Scientist: A phenylalanine on a loop, its greasy ring right beside an aspartate, stands out at this site on the ribosome maturation factor RimM. The target sequence is MYSKDFILVGSIVGLHGLRGYLKVKSFLENPKDIFKFDEYFINKLSFSSILLKFNKKSVFICELVGINSIEEAKKFVNNDIFIYKSSLPKIDKDETYLNDLISFNVELESGLYLGELVKFYDFGAGPIIGVKQGHKEKMLPFSDNFIINIDQDLRVITLSSNIKTLIN

The starting minibinder, 67 residues long, is ETLRELLRRHYSDEDTERILRALSDESRPWARAIIQEGVDKDLTGEEFLENYRRQRAQAGQQRLRRR

Co-folded model of the target and the binder:
Amino acid sequence: MYSKDFILVGSIVGLHGLRGYLKVKSFLENPKDIFKFDEYFINKLSFSSILLKFNKKSVFICELVGINSIEEAKKFVNNDIFIYKSSLPKIDKDETYLNDLISFNVELESGLYLGELVKFYDFGAGPIIGVKQGHKEKMLPFSDNFIINIDQDLRVITLSSNIKTLIN
Amino acid sequence: ETLRELLRRHYSDEDTERILRALSDESRPWARAIIQEGVDKDLTGEEFLENYRRQRAQAGQQRLRRR
Repeated sequence: MYSKDFILVGSIVGLHGLRGYLKVKSFLENPKDIFKFDEYFINKLSFSSILLKFNKKSVFICELVGINSIEEAKKFVNNDIFIYKSSLPKIDKDETYLNDLISFNVELESGLYLGELVKFYDFGAGPIIGVKQGHKEKMLPFSDNFIINIDQDLRVITLSSNIKTLIN
Repeated sequence: ETLRELLRRHYSDEDTERILRALSDESRPWARAIIQEGVDKDLTGEEFLENYRRQRAQAGQQRLRRR
């Protein structure tokens, strides 16, 4: 489940041991931050905490509160871990979560409307946005060099016209 | 070349179908770019799927500083 109200933060990738412990991979920038929330949604169920037991290479070995057997635990293997978006930490006033910009209108300085922001991806050189108008979708760089203004009230992103040299 | 043909050059038939299923909501240009990233990084099928899920998760947490 991925919606505007929920954020994917990790995944359960396996079982560990006989007591119903689970192997968890964190998708957070600081991986251990996955343990700092007070409500998690996994396989349509809510949990108050995920308890770190120990690290093992690239995964955390964890206990879900209330899950104490292999039989109970295996229901959660290969399930994603979600939190409410509102559980994300407060950020500085001069910062914005990129996800909050989904659905903003995107235009050039010239006034040319490009479409609606529908996704982000980072291929290793910074964020790329997907901008959709009708059936067409463009991939545009989304760096300080091209961003003229982001109007939170009007929900409009204004990009430098220089970005046209990169549009195919 | 179709996305399936591209994937089959680098992945098993099973992993190809898993990847196509995971990318089913992506437009073709986005799906091609994502596949090319995985190929360029020499990811296994499992690593590809994990990397894709991580990228989607991080999109909700990425921050943009203005001014």

Colleague: That ring is the target's Phe123. Every structure and binding outcome here comes from a computational model judging predicted interfaces, with nothing measured. The starting design is our first baseline, the design to beat, and it has no reliable placement on RimM.

Scientist: The first round gives the binder glycine in place of Ser27 and aspartate in place of Ala59. What happens?

Colleague: It is predicted to bind more weakly, so the baseline stays. The changes lie in a loop and helix 4, respectively, but neither design docks convincingly, so contacts offer no explanation.

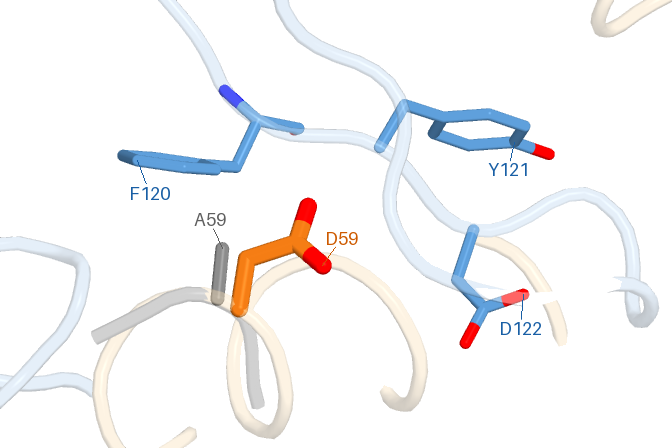
Aspartate in place of Ala59 near target Phe120, Tyr121 and Asp122, with the old side chain gray, the new one orange and target residues blue. Only one of the repeated predictions is pictured each time, with dashes for its possible hydrogen bonds; the text follows the consensus of the predictions, so the two can differ.

Scientist: What about isoleucine in place of Leu64?

Colleague: Predicted binding is essentially unchanged, and leucine stays. This only reshapes a hydrophobic side chain on the binder's strand, and the placement remains uncertain.

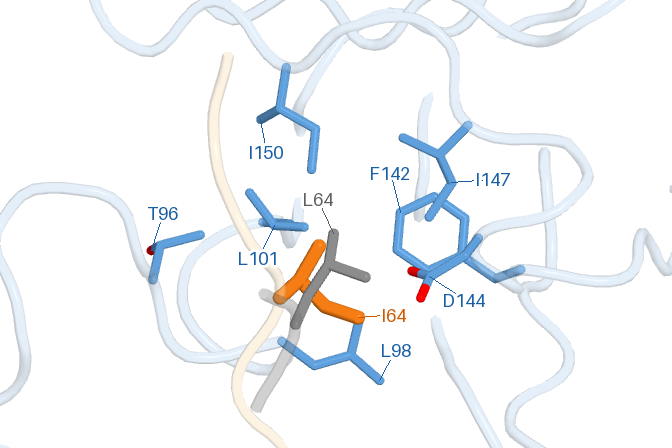
Isoleucine in place of Leu64, with target Leu98, Phe142, Ile147 and Ile150.

Scientist: And proline in place of Ala57, with lysine in place of Arg65?

Colleague: The pair is predicted to diminish binding and is dropped. Proline could disrupt helix 4, while lysine preserves the strand's charge, but without a trustworthy pose the cause is unclear.

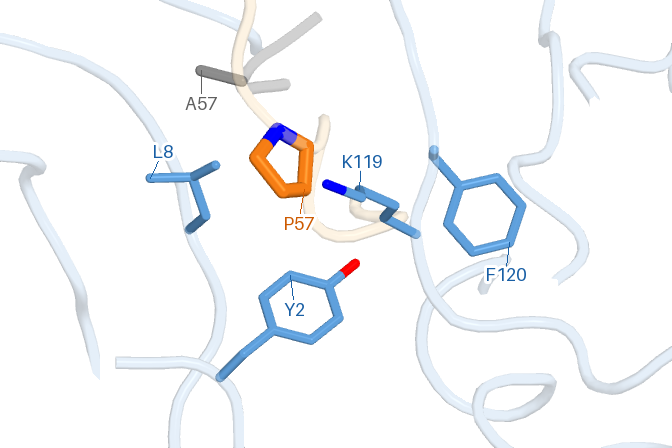
Proline in place of Ala57, with the old binder laid onto the new pose, near target Tyr2, Leu8, Lys119 and Phe120.

Scientist: What does leucine in place of Pro29 do?

Colleague: It is predicted to boost binding greatly, giving a new baseline. The binder now has a credible pose, with Leu29 in helix 3 resting against target Glu137 and Met139. Leucine plausibly supplies nonpolar surface for the methionine, and removing proline may also steady the helix.

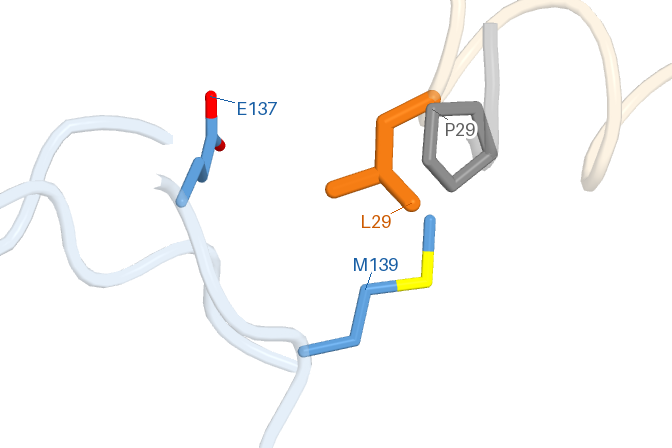
Leucine in place of Pro29, beside target Glu137 and Met139.

Scientist: Suppose helix 4 takes glycine in place of Arg56, valine in place of Ala57 and tyrosine in place of Ala59.

Colleague: That design is predicted to bind more weakly and is set aside. Tyrosine extends beyond alanine's contact with target Phe120 to Leu98, Asp122 and Pro127, and valine still meets target Leu8 and Phe27. Glycine, however, loses target Tyr2 and may loosen the helix, perhaps outweighing the added contacts.

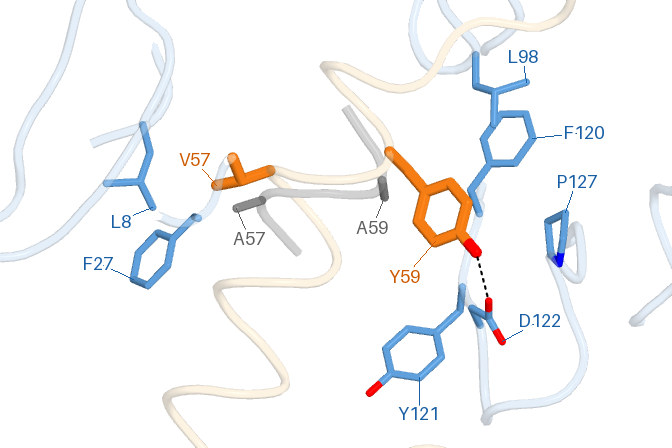
Tyrosine in place of Ala59 and valine in place of Ala57, with target Leu8, Phe27, Phe120 and Asp122.

Scientist: How about tyrosine in place of Leu64 and phenylalanine in place of Arg66?

Colleague: Together they are predicted to boost binding, and both join the baseline. Tyrosine keeps leucine's hydrophobic partners, target Leu98, Phe142, Ile147 and Ile150, and adds a hydrogen bond to Asp144. In the following binder loop, Phe66 retains the backbone bond to target Asp94 and now lies against Asp94, Glu95, Thr96, Ile150 and Gln152. Either change could be responsible.

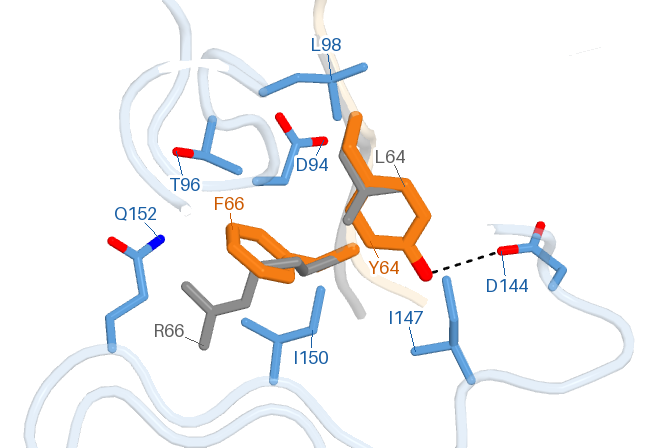
Tyrosine in place of Leu64 and phenylalanine in place of Arg66, with target Asp94, Asp144 and Ile150.

Scientist: And methionine in place of Gln62?

Colleague: Predicted binding holds level, so glutamine remains. This loop position keeps its backbone hydrogen bond with target Leu98 and gains contact with Asp122 and Pro127. Hydrogen bonds lost elsewhere, to target Tyr121 and Ser26, may offset that.

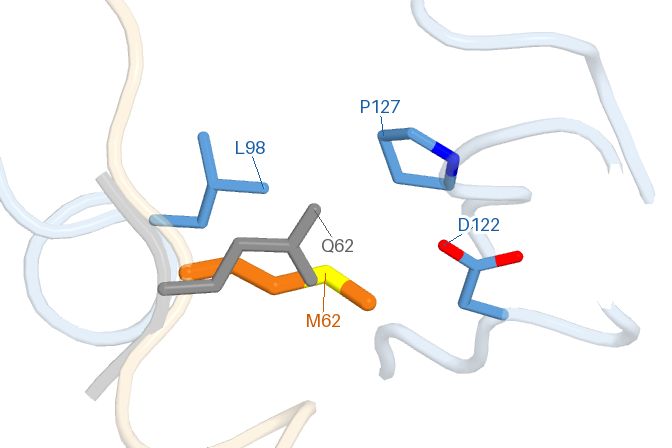
Methionine in place of Gln62, near target Leu98, Asp122 and Pro127.

Scientist: What about arginine in place of Gln62?

Colleague: It is predicted to bind about as tightly as the baseline, which stands. Arginine keeps the contacts with target Leu98, reaches Pro127 and forms a salt bridge with Asp122. Perhaps that pairing barely repays the cost of shedding water.

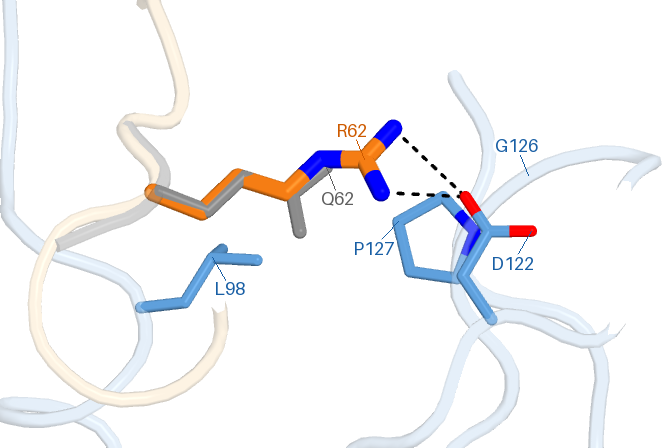
Arginine in place of Gln62, near target Leu98, Asp122 and Pro127.

Scientist: This round has isoleucine in place of Ser27, methionine in place of Leu29 and phenylalanine in place of Arg65.

Colleague: They are predicted to diminish binding sharply, and none is kept. Previously, binder Ser27 grazed target Glu137, Leu29 sat against target Glu137 and Met139, and Arg65 formed salt bridges with target Asp94 and Glu95. Now the whole pose is uncertain. Losing that charge pairing is one possible cause.

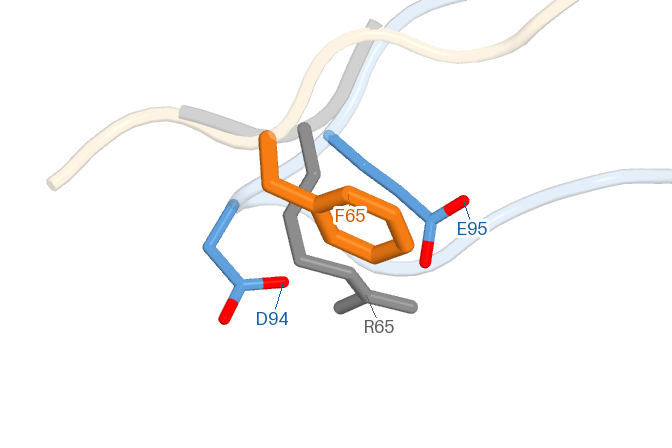
Phenylalanine in place of Arg65, beside target Asp94 and Glu95.

Scientist: What comes of tyrosine in place of Glu26?

Colleague: The binder is predicted to bind much more weakly, so glutamate stays. In this loop it forms a salt bridge with target Lys119. Tyrosine leans on that lysine and hydrogen-bonds to the backbone of target Phe120, apparently a poor substitute for the negative charge.

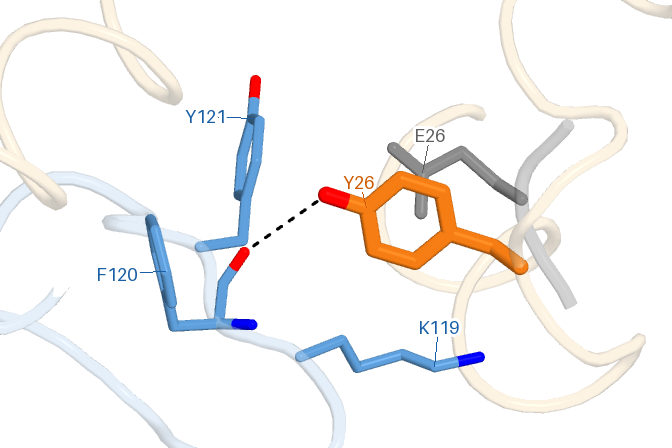
Tyrosine in place of Glu26, with target Lys119, Phe120 and Tyr121.

Scientist: Take tyrosine in place of Arg53, histidine in place of Ala57 and tryptophan in place of Phe66.

Colleague: That combination is predicted to diminish binding greatly and is discarded. In helix 4, position 53 gives up its salt bridge with target Asp80 and its contact with Phe27. Histidine also loses target Phe27, and tryptophan loses target Gln152. Uncovering Phe27 may matter, though the effects are entangled.

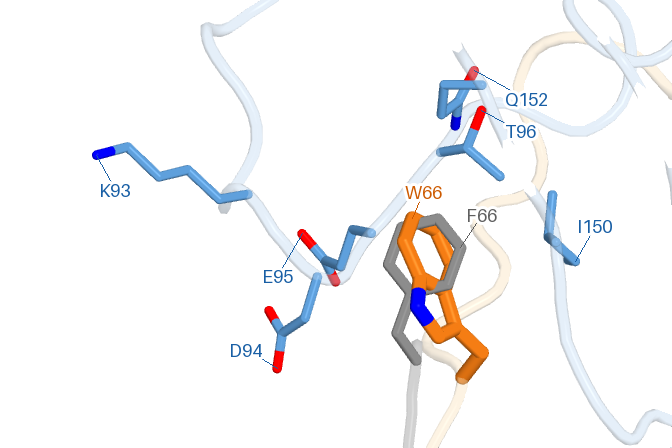
Tryptophan in place of Phe66, with target Asp94, Thr96, Ile150 and Gln152.

Scientist: And methionine in place of Ala33, asparagine in place of Ala57 and methionine in place of Phe66?

Colleague: This version is predicted to bind far more weakly, leaving the baseline intact. Met33 in helix 3 touches target Phe123 and Met139, as alanine did. Asparagine trades target Phe27 for Tyr2, while binder Met66 loses target Glu95, Thr96 and Gln152. A flexible chain may cover that surface less well than a ring.

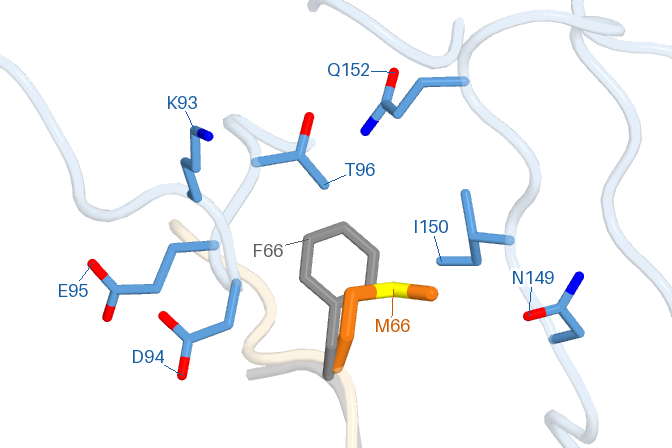
Methionine in place of Phe66, with target Asp94, Glu95, Thr96 and Ile150.

Scientist: What about phenylalanine in place of Glu37, phenylalanine in place of Tyr64 and arginine in place of Phe66?

Colleague: These are predicted to diminish binding, so they go no further. Position 37 in helix 3 loses its hydrogen bond to target Tyr121, and position 64 its bond to target Asp144. Arginine shifts toward target Ile147, abandoning the backbone bond with Asp94. Any of those losses could contribute.

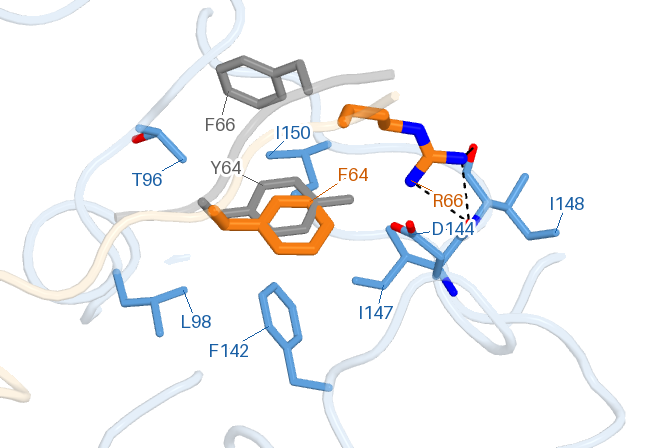
Phenylalanine in place of Tyr64 and arginine in place of Phe66, with target Asp144, Ile147 and Ile148.

Scientist: How does glutamate in place of Leu29 fare with glycine in place of Arg56?

Colleague: The design is predicted to bind much more weakly and is dropped. Glutamate only brushes target Glu137 and Met139, where leucine nestled, and brings acid near acid. Glycine exchanges arginine's faint contacts for a backbone bond to target Tyr2, but may destabilize helix 4.

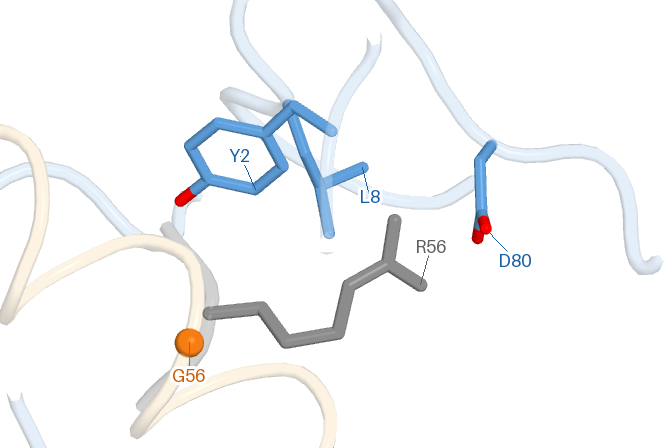
Glycine in place of Arg56, near target Tyr2, Leu8 and Asp80.

Scientist: And tyrosine in place of Gln61?

Colleague: It is predicted to bind more tightly and becomes the baseline. At the end of helix 4, glutamine touched target Leu28 and hydrogen-bonded to the backbone of Phe27. Tyrosine preserves both, adds a bond to the backbone of target Glu29 and presses against Phe27. A ring with a polar tip seems to suit this loop's greasy side chains and accessible backbone.

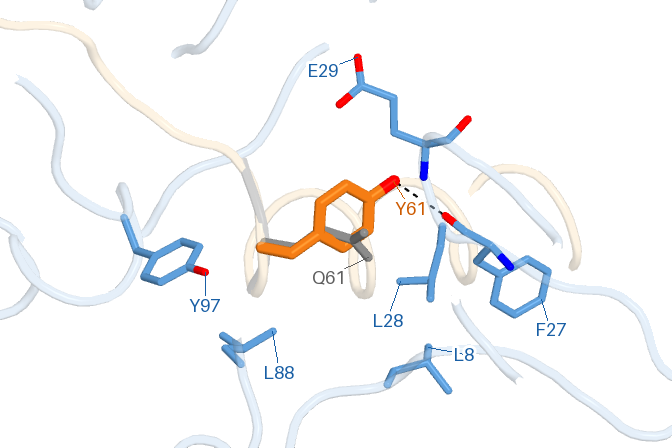
Tyrosine in place of Gln61, with target Phe27, Leu28 and Glu29.

Scientist: On this baseline, what does tyrosine in place of Glu26 do?

Colleague: It is again predicted to diminish binding, and glutamate is retained. The salt bridge with target Lys119 gives way to simple packing, which strengthens the inference that charge matters here.

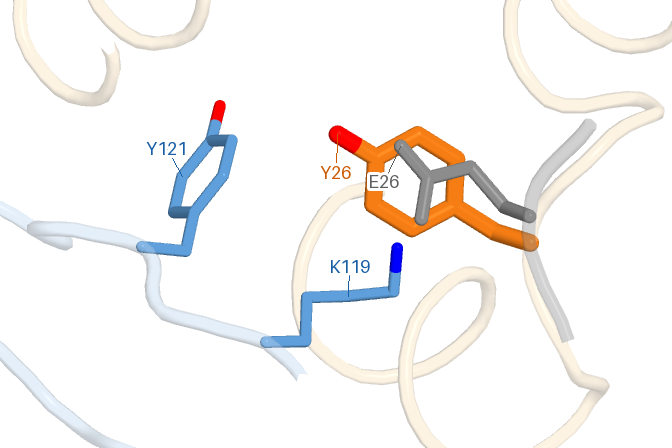
Tyrosine in place of Glu26, beside target Lys119 and Tyr121.

Scientist: Consider histidine in place of Glu37, leucine in place of Gln55 and arginine in place of Gln62.

Colleague: The trio is predicted to boost binding and is carried forward. Histidine stays against target Phe123 but drops the hydrogen bond to Tyr121, which binder Glu26 now makes. Leucine in helix 4 keeps target Tyr121 and trades Asp122 for Phe123, plausibly suiting those rings. Arginine adds a salt bridge with target Asp122. It was neutral alone earlier, so no single change can claim the gain.

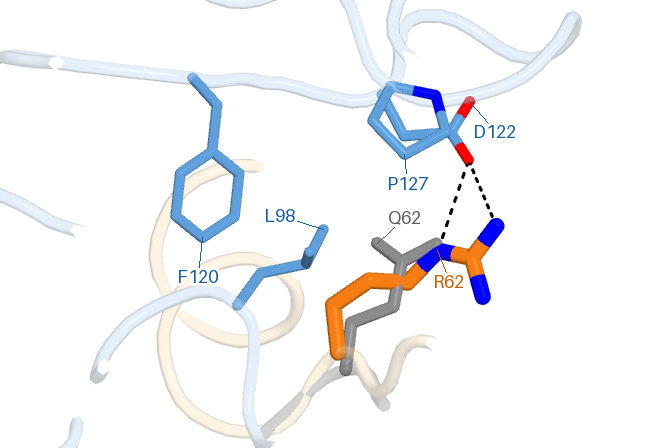
Arginine in place of Gln62, with target Leu98, Phe120, Asp122 and Pro127.

Scientist: What follows from glutamate in place of Leu29, aspartate in place of Tyr61 and arginine in place of Phe66?

Colleague: That binder is predicted to bind far more weakly, and the baseline holds. Glutamate loses leucine's packing and scarcely reaches target Met139. Aspartate sits near target Glu29 and Asp33, where repulsion is likely. Arginine keeps only target Asp94 among the ring's former partners.

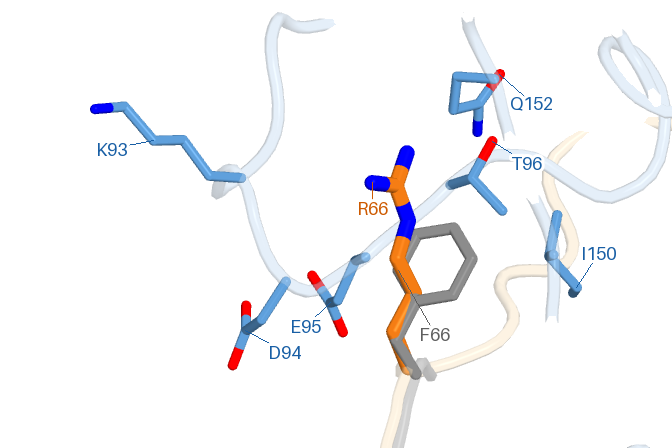
Arginine in place of Phe66, with target Asp94, Glu95, Thr96 and Ile150.

Scientist: And tryptophan in place of Glu50, isoleucine in place of Tyr61 and phenylalanine in place of Tyr64?

Colleague: They are predicted to diminish binding and are left out. Tryptophan in helix 4 spreads over target Ser11, Val13, Lys25 and Phe27, but sacrifices the salt bridge with Lys25. The other changes remove hydrogen bonds to target Phe27, Glu29 and Asp144. The added bulk apparently fails to replace those polar contacts.

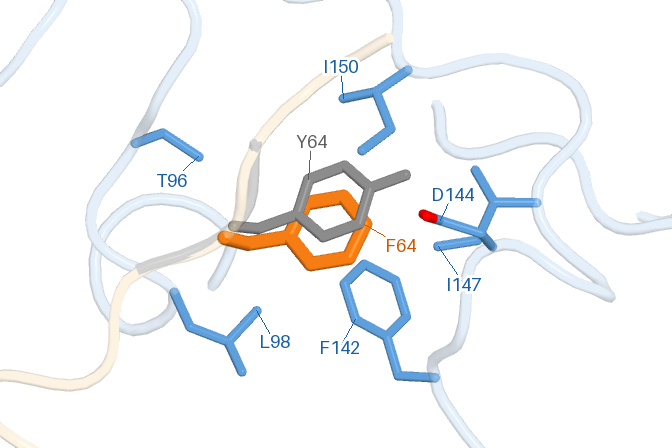
Phenylalanine in place of Tyr64, with target Phe142, Asp144, Ile147 and Ile150.

Scientist: Which design comes out best overall?

Colleague: The one carrying Leu29, His37, Leu55, Tyr61, Arg62, Tyr64 and Phe66. It has a confidently modelled interface and is predicted to bind far more tightly than the start. Its sequence is ETLRELLRRHYSDEDTERILRALSDESRLWARAIIQHGVDKDLTGEEFLENYRRLRAQAGYRRYRFR

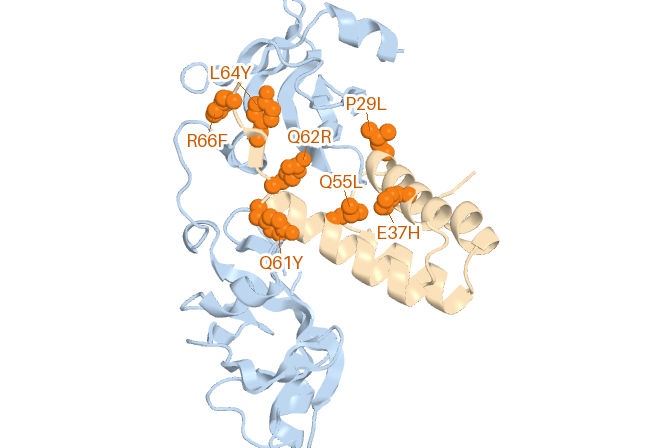
The whole final complex, with the target pale blue, the binder pale orange and side chains that differ from the start as orange spheres.

Scientist: So what does this target want from a binder?

Colleague: The predictions favor nonpolar cover for target Tyr121, Phe123 and Met139, supplied by binder Leu29, Trp30, Ala33, Ile34 and Leu55, with His37 alongside. They also favor backbone pairing with target Asp94, Thr96 and Leu98, with tyrosine at binder position 64 and phenylalanine at 66. Another tyrosine, at 61, offers both packing and hydrogen bonds to the target's Phe27 loop.

Opposite charges complete the modelled interface: binder Glu26 and Glu50 meet target lysines, while binder Arg53, Arg62 and Arg65 meet target acids. Single changes support binder Leu29, Tyr61 and Glu26 most directly.

The predictions disfavor trading away the charge at binder position 26. More tentatively, since these changes come in groups, they argue against acids at 29 or 61, glycine at 56, anything larger than alanine at 57, losing the hydroxyl at 64 and replacing phenylalanine at 66.